Client: What is the target?

Consultant: It is a RelE/ParE family toxin from a type II toxin-antitoxin system of Roseburia inulinivorans. The site spans an N-terminal strand, nearby loops and helices.

Client: Our binder is a nanobody, numbered sequentially along its chain.

Target: MFKIIFYEDKNGKCELQRYLIELKRKADNGNKNARINLNKIVAYIDMLEEMGTRIGEPITKHLYGEIWELRPQGNRILYAYYENDTFILLHHFKKKTRKTPKRELEKAVNNLQDYRERMEK

Starting nanobody: QVQLVESGGGLVQAEGSLRLSCLVSGDGLNSLYIGWYRQAPGKQREFVARIYINGSIKYADSVRGRFTISKDNSKKTLYLQMGSLQPEDTAVYYCRLLLPRSYWGQGTQVTVSS

The predicted pose of the binder on its target:
């Protein structure tokens, strides 16, 4: 239904991809917590691809401006809608507080702006 | 950098079987998911089957029970075993992965005659 893009920085690095690969390595070596996190992240991204923001809470939540949040277990993935039925996954962090810290939100906003500037030139 | 090469398509009679292969270069088998899509003449490309990074598998309703997706990491190959083929399965079949952007193969034609 929708397309999913992972944000890459100007050096071509994707923090979310690196995290998922590390989770898989740990899960394959018997780490139960890594397995749980990996499964939830995959399921929630799949739901976003199929349903977009119609999934609703508690799976996803609008935060501020263009920024939304996927909430797989103790993980948070900040994302935005980007034209033509596309979501861009901008930033990942682990939940430490009930509210999303301002610095994490600012990072997602900056990544979205960086993506737009590089794609619209 | 990432390349996907499909093979194994062809002409087959209804109720027949085919096995598609997709050779994946680099770290493509560690993508978020890798799978198969298809496009029939005059129709939009549609999902067929995929394997996620955590090993879970998803099938389109139209192929569940008839098609089996698998991968062999040592051969860097994704497979689609297609059984009980019907004329409605006629399409170009594409291999796809998401890592971190979407990559597509060139496609392989499957034609099922009645």
């Amino acid at each position: 239904m929708f397309k999913i893009i992972f944000y890459e920085d100007k050096n071509g690095k994707c923090e979310l991809q690196r995290y998922l690969i590390e989770l898989k390595r740990k899960a394959d070596n018997g780490n139960k917590n890594a397995r749980i996190n990996l499964n939830k992240i995959v399921a929630y991204i799949d739901m976003l691809e199929e349903m977009g923001t119609r999934i609703g809470e508690p799976i996803t939540k609008h935060l501020y401006g263009e920024i939304w949040e996927l909430r797989p277990q103790g993980n948070r993935i900040l994302y935005a809608y980007y034209e033509n039925d596309t979501f861009i996954l901008l930033h990942h962090f682990k939940k430490k507080t009930r509210k999303t810290p301002k610095r994490e939100l600012e990072k997602a906003v900056n990544n979205l702006q960086d993506y737009r500037e590089r794609m619209e030139k | 950098q990432v390349q996907l090469v499909e093979s194994g398509g062809g002409l087959v009679q209804a109720e027949g079987s085919l096995r598609l292969s997709c050779l994946v270069s680099g770290d493509g088998l560690n993508s978020l998911y890798i799978g198969w899509y298809r496009q029939a003449p005059g129709k939009q490309r549609e999902f067929v089957a995929r394997i996620y990074i955590n090993g879970s598998i998803k099938y389109a309703d139209s192929v569940r029970g008839r098609f089996t997706i698998s991968k062999d990491n040592s051969k860097k190959t994704l497979y689609l075993q297609m059984g009980s083929l019907q004329p409605e399965d006629t399409a170009v079949y594409y291999c796809r992965l998401l890592l971190p952007r979407s990559y597509w193969g060139q496609g392989t034609q499957v034609t099922v005659s009645s």

Consultant: All structures and outcomes here are computed predictions, and real binding may differ.

Client: What does Ile53Asp/Pro100Val do? The binder's Ile53, in CDR2, rests on target Leu20 and Lys24, and its Pro100, in CDR3, on Phe6, Glu8 and Cys14.

Consultant: Computed binding goes down sharply, and no reliable pose emerges. Placing a charge beside the target's Leu20 may be costly, but either edit could be responsible.

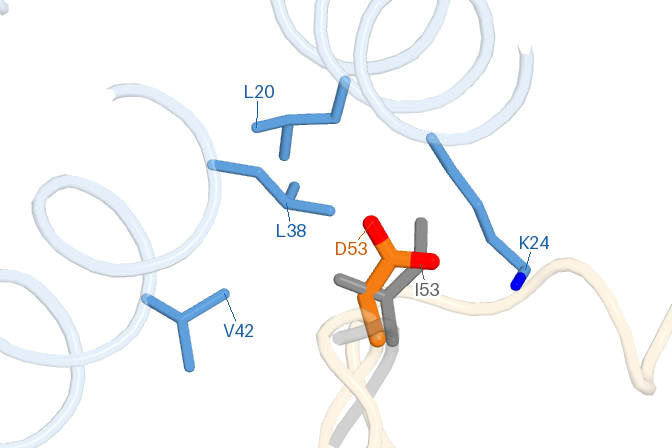
Ile53Asp is overlaid on the earlier pose near target Leu20 and Lys24, with the old side chain gray, the new one orange and target residues blue. These views use one predicted model apiece and draw its polar contacts as dashes; a bond that most other predictions lack is treated as absent in the text.

Client: And Leu98Lys? This CDR3 leucine lies against target Ile4.

Consultant: Predicted affinity hardly moves. Lysine hydrogen-bonds to Ile4's backbone and touches target Phe6, perhaps offsetting contacts lost at binder Tyr33 and Leu99. The start remains the working design.

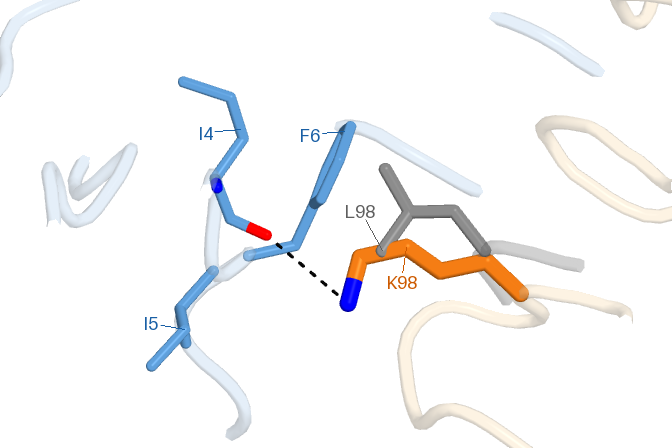
Leu98Lys appears beside target Ile4, Ile5 and Phe6.

Client: What about Asn30Gly/Asn54Asp? In CDR1, Asn30 grazes target Ile21; in CDR2, Asn54 contacts Leu38 and Val42 and hydrogen-bonds to Asn39.

Consultant: That is a large predicted loss. Gly30 makes a backbone hydrogen bond to target Gln17, while Asp54 keeps the packing but loses the Asn39 bond. A carboxylate may suit those nonpolar neighbours poorly, though neither edit is isolated.

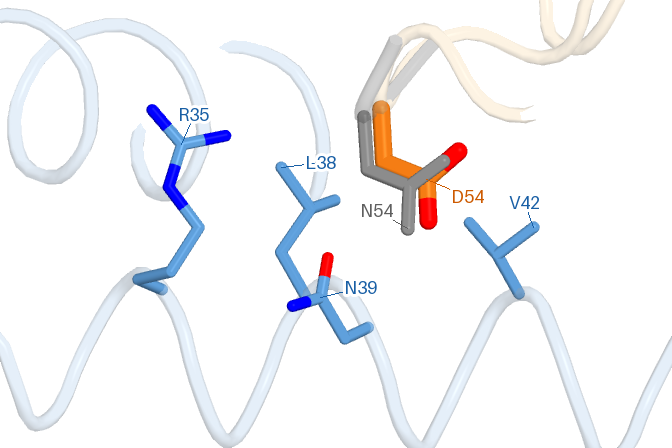
Asn54Asp is shown with target Leu38, Asn39 and Val42.

Client: Tyr33 in CDR1 hydrogen-bonds to target Glu49. How does Tyr33Phe fare?

Consultant: Predicted binding is about the same. Without the hydroxyl, the ring has no steady contact, suggesting that the bond is dispensable. The edit is not kept.

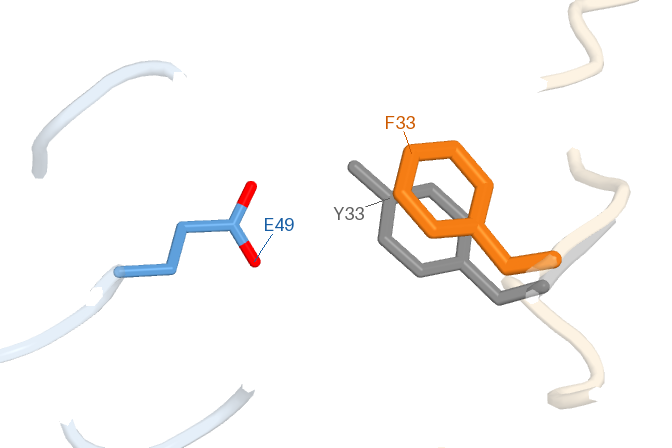
Tyr33Phe is drawn near target Glu49.

Client: What of Asn54Tyr/Pro100Gln, replacing the residues against the target's Leu38, Asn39 and Val42, and its Phe6, Glu8 and Cys14?

Consultant: The pair is predicted to diminish binding greatly. With no dependable pose, the cause is unclear, although both larger side chains could crowd the interface.

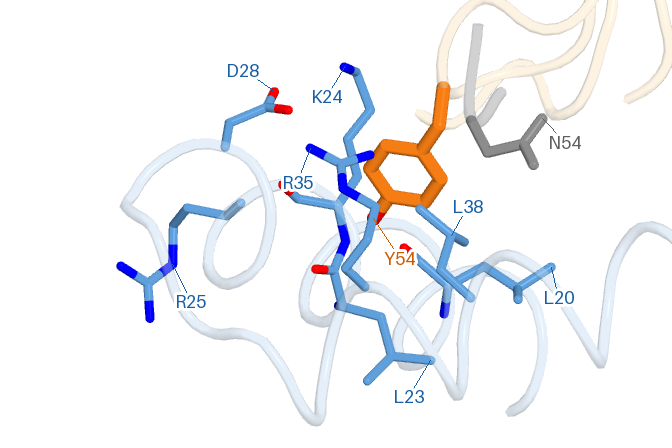
Asn54Tyr is overlaid on the earlier pose near target Leu20, Lys24, Arg35 and Leu38.

Client: And Lys58Glu/Leu98Gly? Lys58 in CDR2 forms salt bridges with target Asp46 and Glu50, while Leu98 touches Ile4.

Consultant: Predicted affinity falls. Glu58 puts a negative charge near the target's Asp46, and Gly98 loses hold of the strand, where binder Leu99 now settles. Repulsion is plausible, but lost packing may contribute.

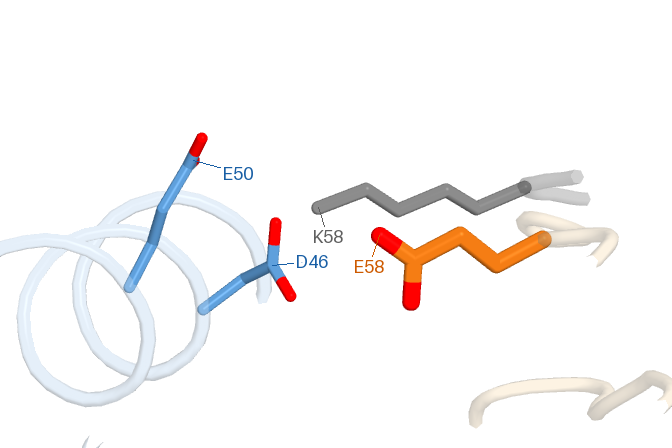
Lys58Glu faces target Asp46 and Glu50.

Client: Tyr52 in CDR2 leans on target Val42 and Asp46, hydrogen-bonding to the latter. What does Tyr52Val do?

Consultant: Computed binding stays level. Valine retains only the Val42 contact, and binder Lys58 loses its bridge to Asp46, so a small nonpolar group seems sufficient. The working design stands.

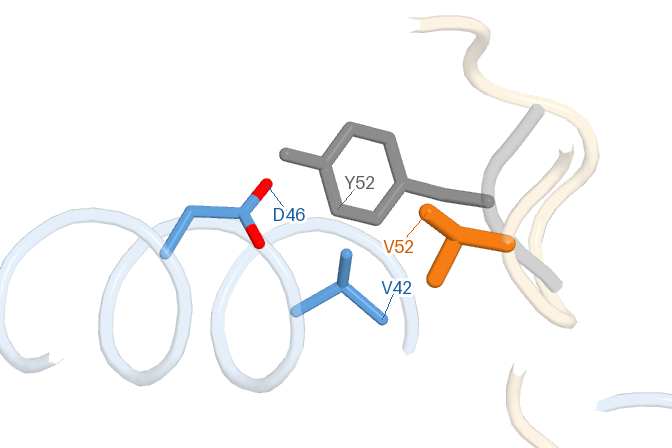
Tyr52Val is shown with target Val42 and Asp46.

Client: How about Leu98Phe, at the contact with target Ile4?

Consultant: No clear change in binding is predicted. The ring covers the target's Ile4, Ile5 and Phe6, yet the extra contact apparently adds little. Leucine stays.

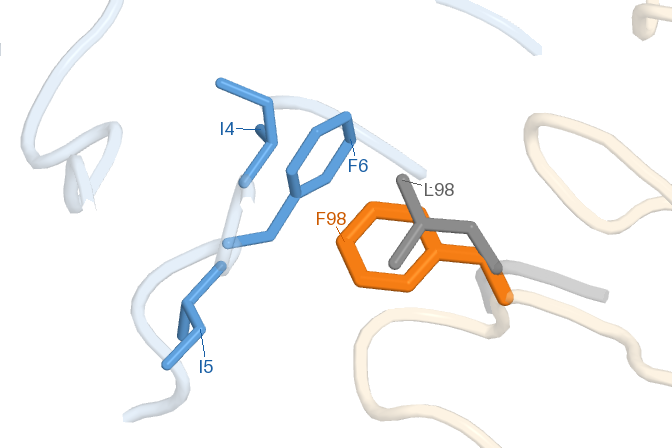
Leu98Phe lies along target Ile4, Ile5 and Phe6.

Client: And Pro100Gly, where proline meets target Phe6, Glu8 and Cys14?

Consultant: Predicted affinity is essentially unchanged, so it is not adopted. Unlike proline, glycine has a backbone NH, and it hydrogen-bonds to the target's Phe6 backbone. Losing proline's packing and binder Arg101's salt bridge to Glu8 may cancel that benefit.

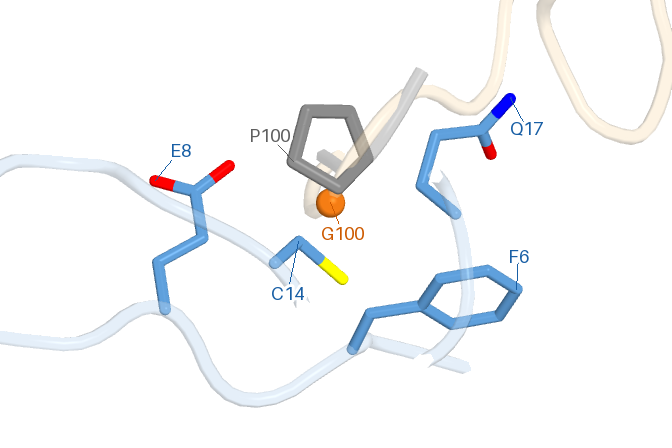
Pro100Gly appears near target Phe6, Glu8 and Cys14.

Client: What happens with Ile53Trp, where isoleucine rests on target Leu20 and Lys24?

Consultant: Predicted binding is weaker. Tryptophan reaches the target's Lys24, Ala27, Arg35, Leu38 and Asn39, hydrogen-bonding to the last, but the pose shifts and binder Leu32 and Asn54 lose packing. The ring is probably too bulky for the original fit.

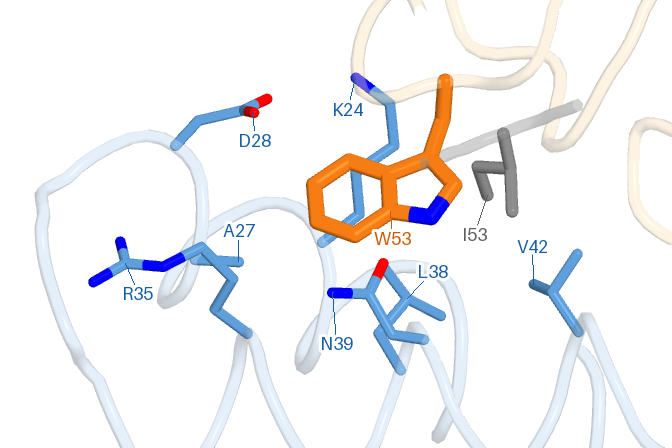
Ile53Trp is drawn among target Lys24, Ala27, Arg35, Leu38 and Asn39.

Client: And Ser31Ala/Pro100Ser? Ser31 in CDR1 has no steady contact; Pro100 touches target Phe6, Glu8 and Cys14.

Consultant: Computed binding goes up, making this the working design. Ser100 pairs its backbone with the target's Phe6, packs against Phe6 and Glu8, and hydrogen-bonds to Glu8. That may give it an edge over glycine, but Ala31, though still without steady contact, could also contribute.

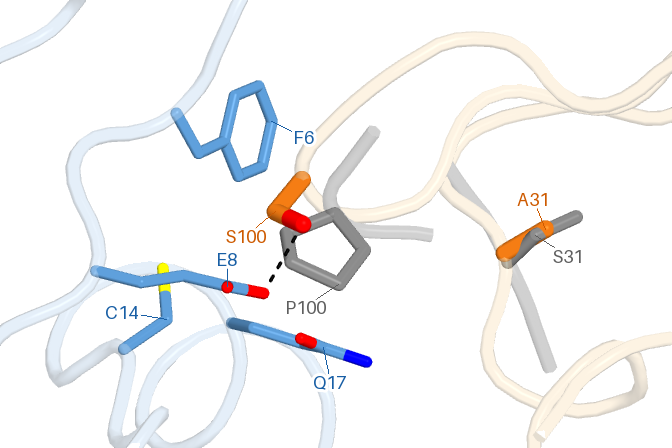
Ser31Ala/Pro100Ser is shown with target Phe6, Glu8, Cys14 and Gln17.

Client: What about Tyr52Ile/Asn54Ser? The old residues share target Val42 and hydrogen-bond to Asp46 and Asn39, respectively.

Consultant: Predicted affinity falls steeply, and no trustworthy pose remains. Since valine is tolerated at 52, suspicion leans toward Ser54 or the combination, without settling it.

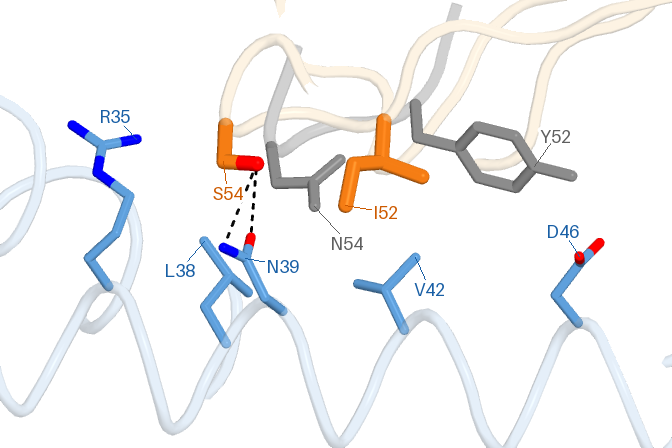
Tyr52Ile/Asn54Ser appears near target Leu38, Asn39, Val42 and Asp46.

Client: In the working design, CDR3's Leu99 only brushes target Phe6 and Gln17. What does Leu99Tyr do?

Consultant: It is predicted to boost binding and is carried forward. Tyrosine lies against the target's Gln17 and Ile21, while binder Ser100 adds contact with Cys14 and a backbone hydrogen bond to Gln17. Reaching the helix probably steadies the loop.

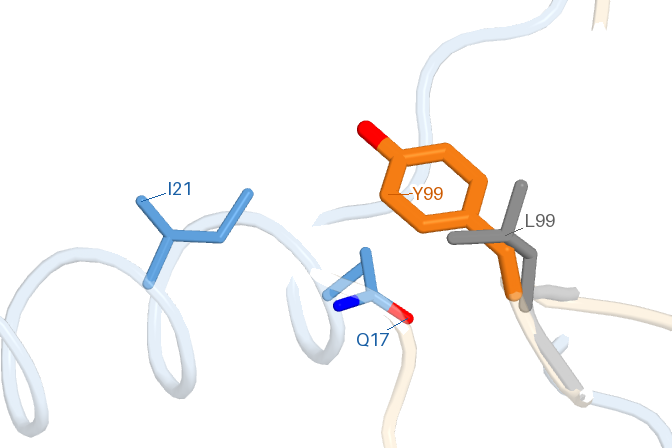
Leu99Tyr is drawn with target Gln17 and Ile21.

Client: And Tyr99Ser, replacing that ring against target Gln17 and Ile21?

Consultant: The predicted loss is large. Serine scarcely reaches the target, and binder Ser100 loses its backbone bonds to target Phe6 and Gln17, although Arg101 regains its salt bridge. This suggests the ring supports its neighbour too.

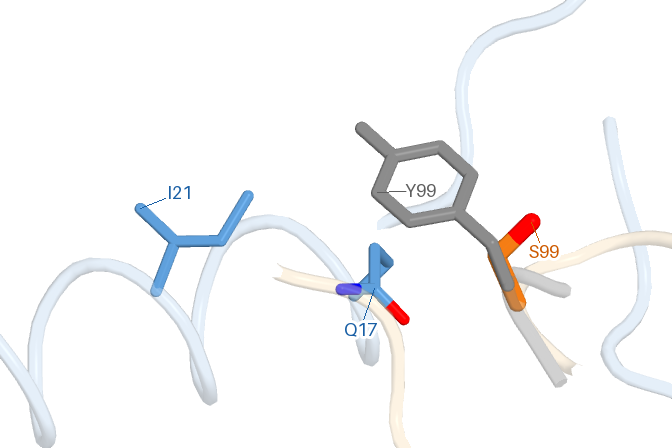
Tyr99Ser is shown opposite target Gln17 and Ile21.

Client: Leu32 in CDR1 sits against target Phe6 and Ile45. How does Leu32Ile fare?

Consultant: Predicted binding is much weaker. Isoleucine keeps Phe6 but trades Ile45 for the target's Gln17 and Leu20, and binder Ser100 loses its Phe6 packing and Gln17 bond. Branching nearer the backbone may fit this hydrophobic patch poorly.

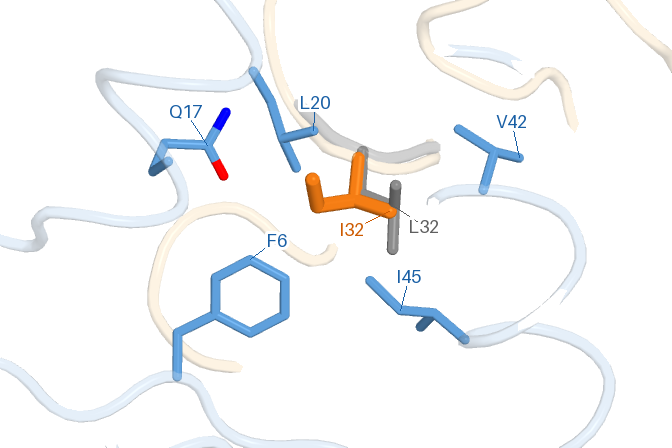
Leu32Ile appears among target Phe6, Gln17, Leu20 and Ile45.

Client: What of Tyr99Pro/Ser100Pro? Tyr99 covers target Gln17 and Ile21; Ser100 hydrogen-bonds to Phe6, Glu8 and Gln17 and touches Cys14.

Consultant: Computed binding goes down. Pro99 moves onto the target's Ile5 and Phe6, while Pro100 touches Glu8 and Gln17 without serine's hydrogen bonds. Those bonds and the missing ring could both matter, so Tyr99 and Ser100 stay.

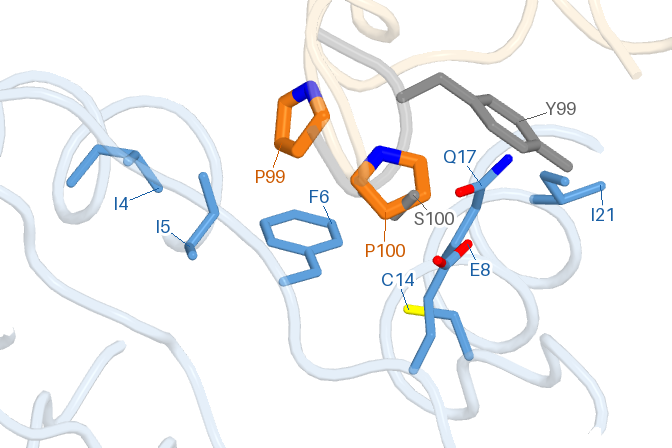
Tyr99Pro/Ser100Pro is drawn with target Ile5, Phe6, Glu8 and Gln17.

Client: And Leu32Phe, at the contact with target Phe6 and Ile45?

Consultant: Predicted affinity rises, and this becomes the working design. Phenylalanine keeps both contacts and adds the target's Leu20 and Val42. It seems to fill the patch more completely while, unlike isoleucine, still reaching Ile45.

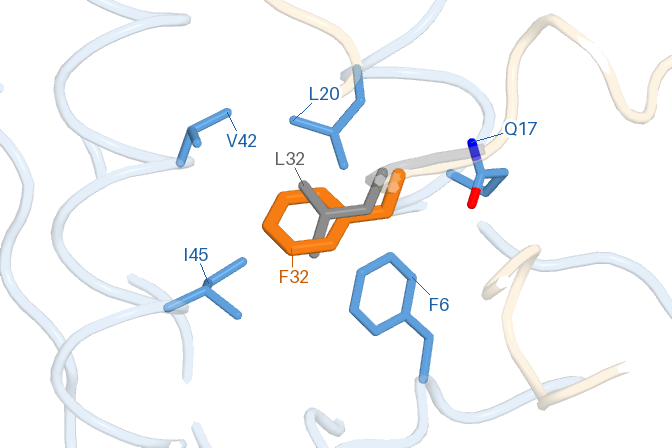
Leu32Phe sits among target Phe6, Leu20, Val42 and Ile45.

Client: Which design is best overall?

Consultant: The one carrying Ser31Ala/Leu32Phe/Leu99Tyr/Pro100Ser. Its predicted binding is far stronger than the start's, and its interface is modelled with confidence.

Final nanobody: QVQLVESGGGLVQAEGSLRLSCLVSGDGLNAFYIGWYRQAPGKQREFVARIYINGSIKYADSVRGRFTISKDNSKKTLYLQMGSLQPEDTAVYYCRLLYSRSYWGQGTQVTVSS

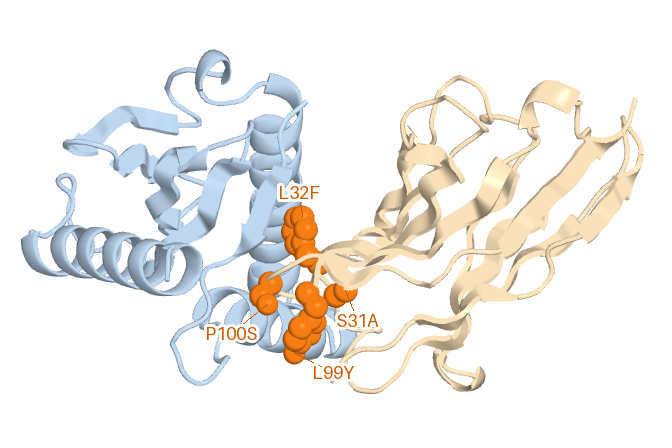
The final complex shows the target in pale blue, the binder in pale orange and the changed side chains as orange spheres.

Client: So what does this target want from a binder?

Consultant: The predictions favor aromatic side chains at two binder positions: Phe32 in the hydrophobic patch of target Phe6, Leu20, Val42 and Ile45, and Tyr99 against target Gln17 and Ile21. At 100 they favor a small polar residue that bonds to the target's Phe6 backbone and Glu8, though serine's gain comes together with Ala31.

In CDR2, they favor keeping the moderately sized, nonpolar Ile53. With less certainty, because the edits come in pairs, they also favor Asn54 beside target Asn39 and a positive residue at 58 facing Asp46 and Glu50. Binder positions 33, 52 and 98 tolerate the single edits tried.

They argue against isoleucine at 32, tryptophan at 53 and serine at 99, and more tentatively against acids at 53, 54 or 58 and prolines at both 99 and 100. Extra contacts appear to help only when the neighbouring ones survive.